# A nanobody against a Lactococcus DUF2577 protein

The starting design was a 120-residue nanobody (VHH), modelled against a DUF2577 family protein from Lactococcus, possibly a single domain of it.

Target sequence: MMKARGGSEQDYSDEVLGTVLSVSPLQIWIDAKQILTEDFLELSALVQENKIHVSLPVSSGGKAEGEITLWRGLQDGDTVRMLRVQKGQRFIVLERT

Starting nanobody: QVQLQESGGGLVQAGGSLRLSCAASGSLDGMNYNGWYRQAPGKEREFVAGIFKSGNTKYADSVKGRFTISRDNDTVYLQMNSLKPEDTAVYYCAALRVTGDSPDGLYEYWGQGTQVTVSS

Structure prediction before any mutation:
């Protein structure tokens, strides 16, 4: 059967919400009463801790230095938005909600 | 099989406190998550509070700052302070156990519920 977007019905992506049960090992509980483990998961940059070092000159001739956390990593209890792909064989963890 | 039994419900005036307990017939050892849920008449069951194996906790916005979930080896507790009539519901204890790394290794356990009634 010819399809407008290609692939089978299972090739289409959809949004899945989940709750983090554990971060080590990574386990995400989804509404379908399932647990997703690392083999099924791919984390976006938005759910991985991001810290930057900042060093700015000041008018007195020194530096204002520090570490800024742009966002934290996942923790138990976080709710995440995911994209289900590859016929449910992979889930991309997009962001905390 | 694990069976969960809630206790500590009852009638209390607004502004009062109650402490719910949830005892397991077996050990709570090995549970990945314990939670409290509630159902008011004519409404769907809703999440109240959860505690994860790490000790991290999560609360519904409507109860943050008023309710505290905790757990020891045998019992899960819900301390409910500053109770409001809107908290009136049947409260259910739940537990979640994950076995292995399989998506199909998820087991849910539910208690029978305990009534909490908050009068104005």

Residues are numbered sequentially along each chain, not by an antibody scheme. All structures, and all judgements of whether binding rose, fell or held, were computed rather than measured.

At the start, the binder's CDR2 lay against target T19, L21, D76 and G77, with a hydrogen bond from binder S54 to D76. In CDR1, Y33 rested on target W29. CDR3 covered target L21, W29 and the stretch from K33 to F40, and its E108 formed a salt bridge with K33. Each design was made from the best one so far, called the reference.

## Around target W29, G77 and I35

When introduced into the binder, Y33->A + K58->T impaired predicted binding. Binder Y33 had leaned on target W29, while binder K58 had lain against target G77 and hydrogen-bonded to T79. The variant could not be placed reliably. Both new side chains are shorter and may have lost reach, but neither was tested alone.

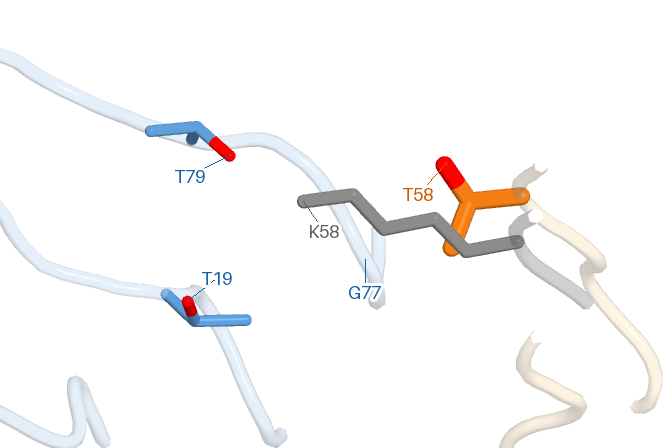
Binder K58->T beside target T19, G77 and T79, with the old side chain gray, the new one orange and target residues blue. In every panel, a dashed line is a polar contact in that particular model; the text follows the consensus of the predictions, so the two can differ.

Benchmarked against the reference, V98->I + D104->Y ranked lower for predicted binding. In CDR3, V98 had packed against target I35, and D104 had no lasting contact. No dependable pose emerged to show why the larger pair fared poorly.

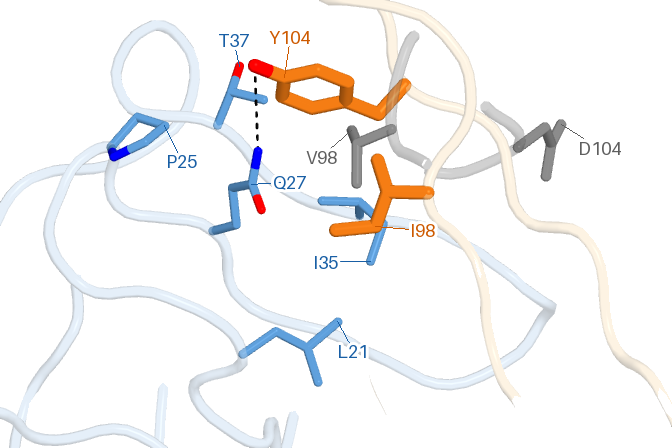
Binder V98->I + D104->Y, with target L21, P25, Q27, I35 and T37.

With Y33->S + L96->A, the binder was predicted to grip the target worse, and its placement was uncertain. Both original residues had touched target W29, and binder L96 had also reached target L21. Shrinking them together plausibly left this hydrophobic patch poorly covered.

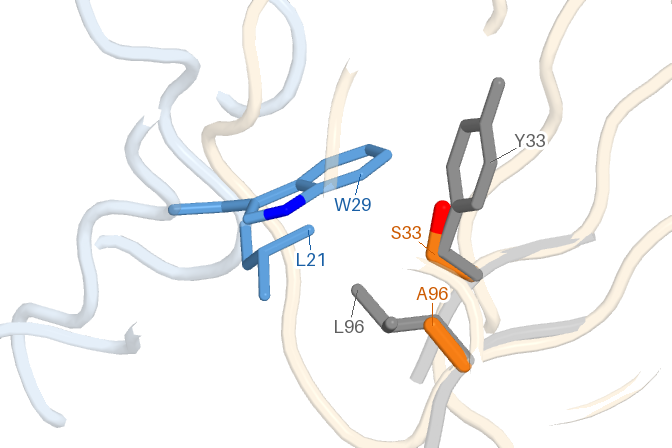
Binder Y33->S + L96->A laid onto the earlier design's pose, with target L21 and W29.

In the M31->F + D104->Y variant, the modelled bond with the target was stronger than in the reference. CDR1 position 31 made no stable contact before or after. Binder Y104 only grazed target K33, while binder L106 gained packing on target W29. Replacing a charged aspartate with an aromatic ring may have helped CDR3 settle, but the credit could not be divided. Both edits entered the reference.

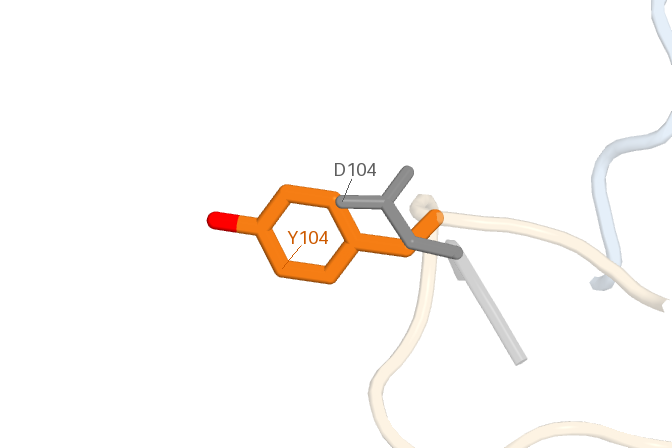
Binder D104->Y, with no target residue close enough to be drawn.

## CDR2 and the middle of CDR3

The predicted effect of S54->Q + S102->F on binding was strongly negative. Binder S54 had hydrogen-bonded to target D76. Binder S102 had hydrogen-bonded to the backbone of target I35 and nestled against T37 and F40. Glutamine moves the polar group farther out, and phenylalanine has no hydroxyl, so either bond may have been lost. The model found no convincing pose.

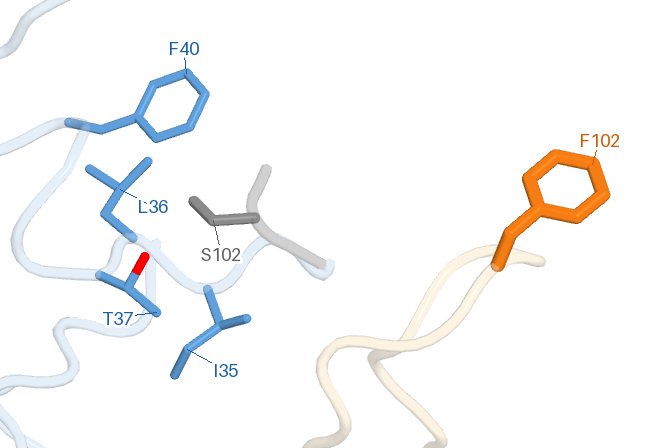
Binder S102->F laid onto the earlier design's pose, with target I35, L36, T37 and F40.

Introducing V98->I + G105->F severely impaired predicted binding and left the docking unresolved. Binder V98 had rested on target I35, and binder G105 had skimmed target K33 and I35. Glycine allows tight turns and close approach, either of which a phenyl ring could obstruct.

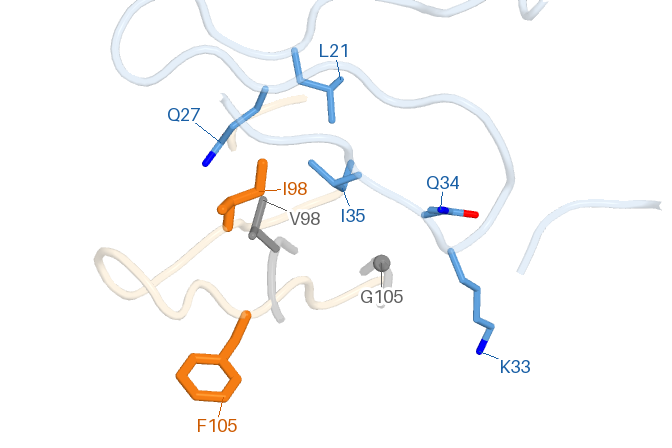
Binder V98->I + G105->F, with target L21, Q27, K33, Q34 and I35.

Against the reference, F52->L + P103->S ranked far lower for predicted binding, without a trustworthy pose. Binder F52 had spread across target T19, L21, D76 and G77, whereas binder P103 only brushed the Q34 to L36 stretch and F40. Losing the flat ring or the proline's rigidity could each account for this.

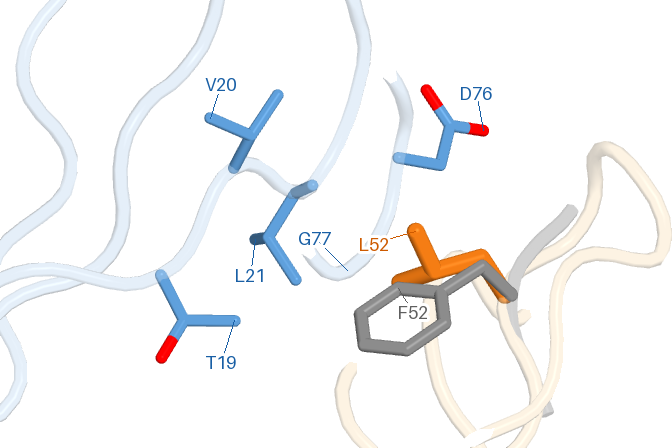
Binder F52->L laid onto the earlier design's pose, with target T19, V20, L21, D76 and G77.

## The surface of target L21, Q27 and W29

With Y33->E, the binder was predicted to grip the target better. The tyrosine had packed on target W29, which the glutamate hardly touched, and the contacts around it shifted. Binder N56 traded packing on target D76 for a hydrogen bond. Binder K58 exchanged a hydrogen bond to the backbone of target G77 for one to T19. Binder Y104 gained packing on target I35, while binder F52 lost L21.

The benefit may have come from this reseating, since the glutamate found no charged partner. The ring at position 33 was evidently dispensable in this background, and E33 was carried forward.

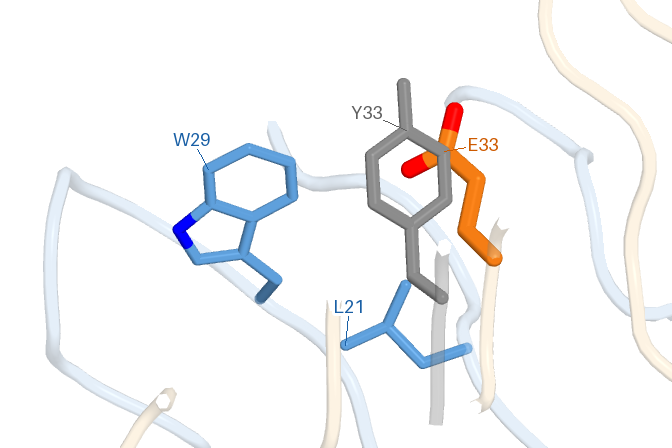
Binder Y33->E, with target L21 and W29.

In the V98->F variant, the computed bond with the target was much weaker than in the reference. Binder V98 had fitted against target Q27 and I35. The rigid ring was probably too large for that space, though no reliable pose confirmed it.

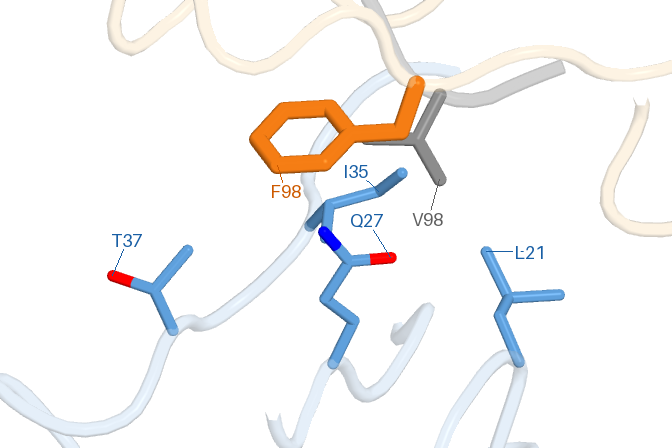
Binder V98->F, with target L21, Q27, I35 and T37.

The effect of K53->Y + V98->T on predicted binding was sharply negative, and the placement was doubtful. Binder K53 had sat at the edge of target D76, so tyrosine removed a positive charge near an acid. Threonine kept the shape of binder V98 but brought a hydroxyl toward nonpolar target I35. Either could have been costly.

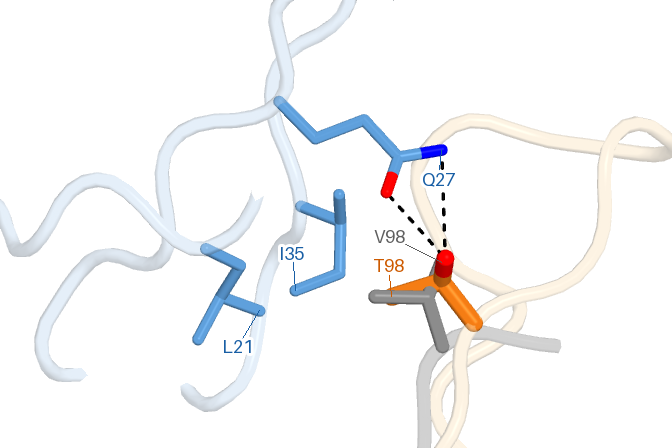
Binder V98->T, with target L21, Q27 and I35.

When introduced together, K53->H + L106->Y greatly impaired predicted binding, with no settled pose. Binder K53 again gave up most of its charge beside target D76. Binder L106 had packed on target W29 and I35, where a longer, more polar tyrosine may not fit. The two effects were not separated.

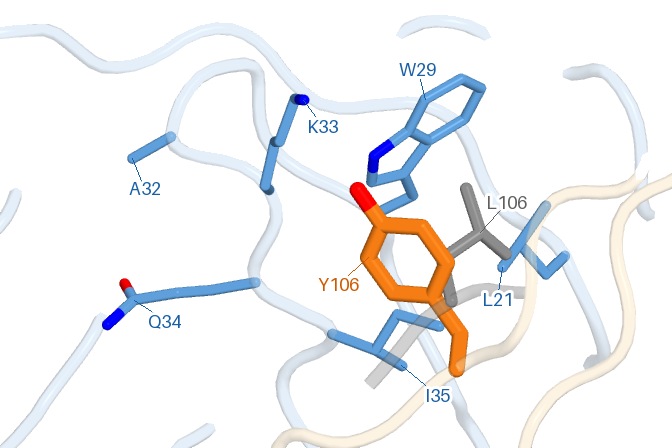
Binder L106->Y, with target L21, W29, A32, K33, Q34 and I35.

Compared with the reference, N32->Y ranked far lower for predicted binding. This CDR1 asparagine had lain against target L21. The variant had no clear docking position, and the result suggested little room for a ring there.

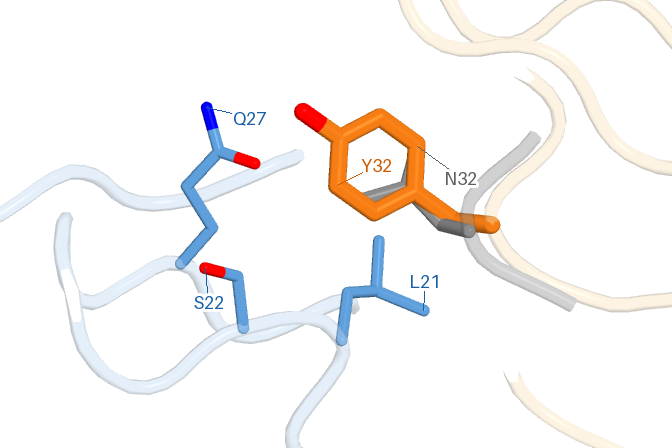
Binder N32->Y, with target L21, S22 and Q27.

With V98->I + Y107->E, the binder was predicted to grip the target better. Binder I98 kept valine's contacts with target Q27 and I35 and also reached L21, while position 107 had no steady partner either way. Binder F52 regained target L21, and binder K53 gained a backbone hydrogen bond to target D76. Binder K58 lost its hydrogen bonds to target T19 and T79 and came near the like-charged R72.

Isoleucine's extra carbon plausibly filled the patch better. However, V98->I had appeared in earlier losing designs, including one with Y104, so any benefit seemed to depend on the other residues present. Both edits joined the reference.

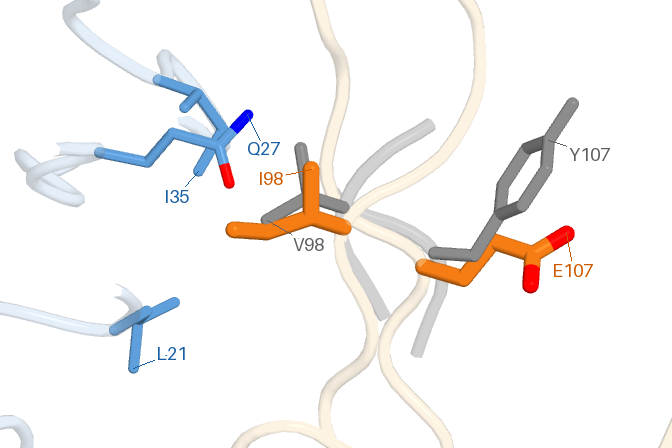
Binder V98->I + Y107->E, with target L21, Q27 and I35.

## Binder position 52 and the CDR3 flank

In the F52->Y variant, the modelled bond with the target was about as strong as in the reference. The ring still covered target L21, D76 and G77 but lost T19, and binder K53 lost its backbone hydrogen bond to D76. The hydroxyl seemed tolerated without adding anything, and F52 stayed.

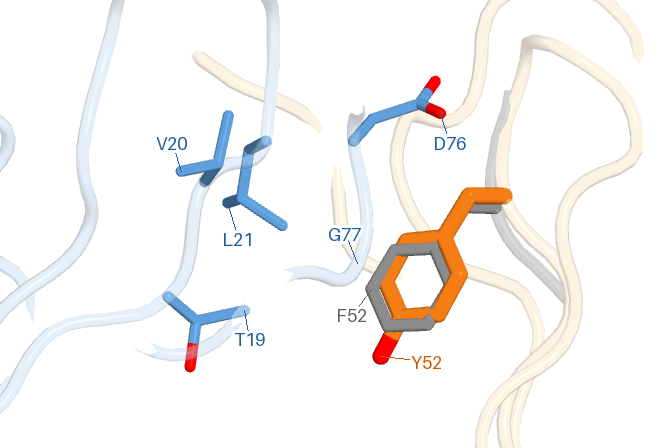
Binder F52->Y, with target T19, V20, L21, D76 and G77.

The predicted effect of L96->Y + Y104->D on binding was negative. Binder Y96 packed on target W29 as leucine had. Binder Y104 had covered target I35 and T37, but aspartate merely grazed I35. Binder K53 lost its backbone bond to target D76, and binder K58 left target G77 and R72 while regaining its bond to T79. The lost packing at 104 was a plausible cause, though it was not isolated.

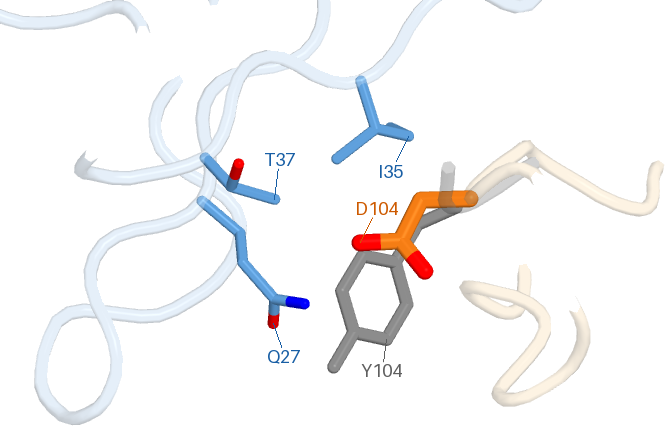
Binder Y104->D, with target Q27, I35 and T37.

When introduced alone, G105->F severely impaired predicted binding and gave no credible pose. Binder G105 had only light contact with target K33 and I35. This edit could by itself account for the earlier loss with V98->I + G105->F, perhaps through crowding or strain in the loop.

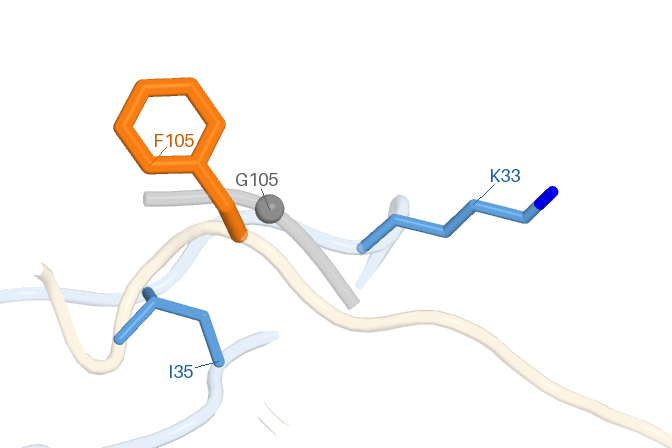
Binder G105->F laid onto the earlier design's pose, with target K33 and I35.

## What the target asks of a binder

The best design carried M31->F + Y33->E + V98->I + D104->Y + Y107->E. It ranked far above the start for predicted binding, although its interface was modelled with only moderate confidence.

Final nanobody: QVQLQESGGGLVQAGGSLRLSCAASGSLDGFNENGWYRQAPGKEREFVAGIFKSGNTKYADSVKGRFTISRDNDTVYLQMNSLKPEDTAVYYCAALRITGDSPYGLEEYWGQGTQVTVSS

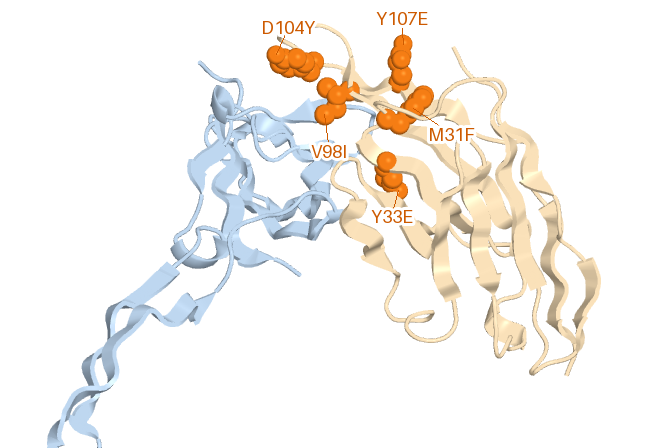
The whole final complex, with the target pale blue, the binder pale orange and side chains that differ from the start as orange spheres.

The predictions favored covering target L21, W29 and I35 with medium-sized aliphatic side chains, supplied by binder L96, I98 and L106. Beside these, binder Y104 lay on target I35 and T37, and binder N32 hydrogen-bonded to the backbone of target L21.

Over target L21, D76 and G77, they favored an aromatic ring at binder position 52, either phenylalanine or tyrosine. Target D76 took hydrogen bonds from the small polar binder residues S54 and N56 and from the backbone of K53. Binder K58 formed a salt bridge with target D78, despite the nearby R72. These CDR2 polar residues were never edited singly, so the case for keeping them rests largely on their modelled contacts.

Glutamate was favored over tyrosine at binder position 33, while F31 and E107 had no clear contact role. The clearest thing to avoid was a bulky ring at binder position 32, 98 or 105, each of which alone sharply lowered predicted binding.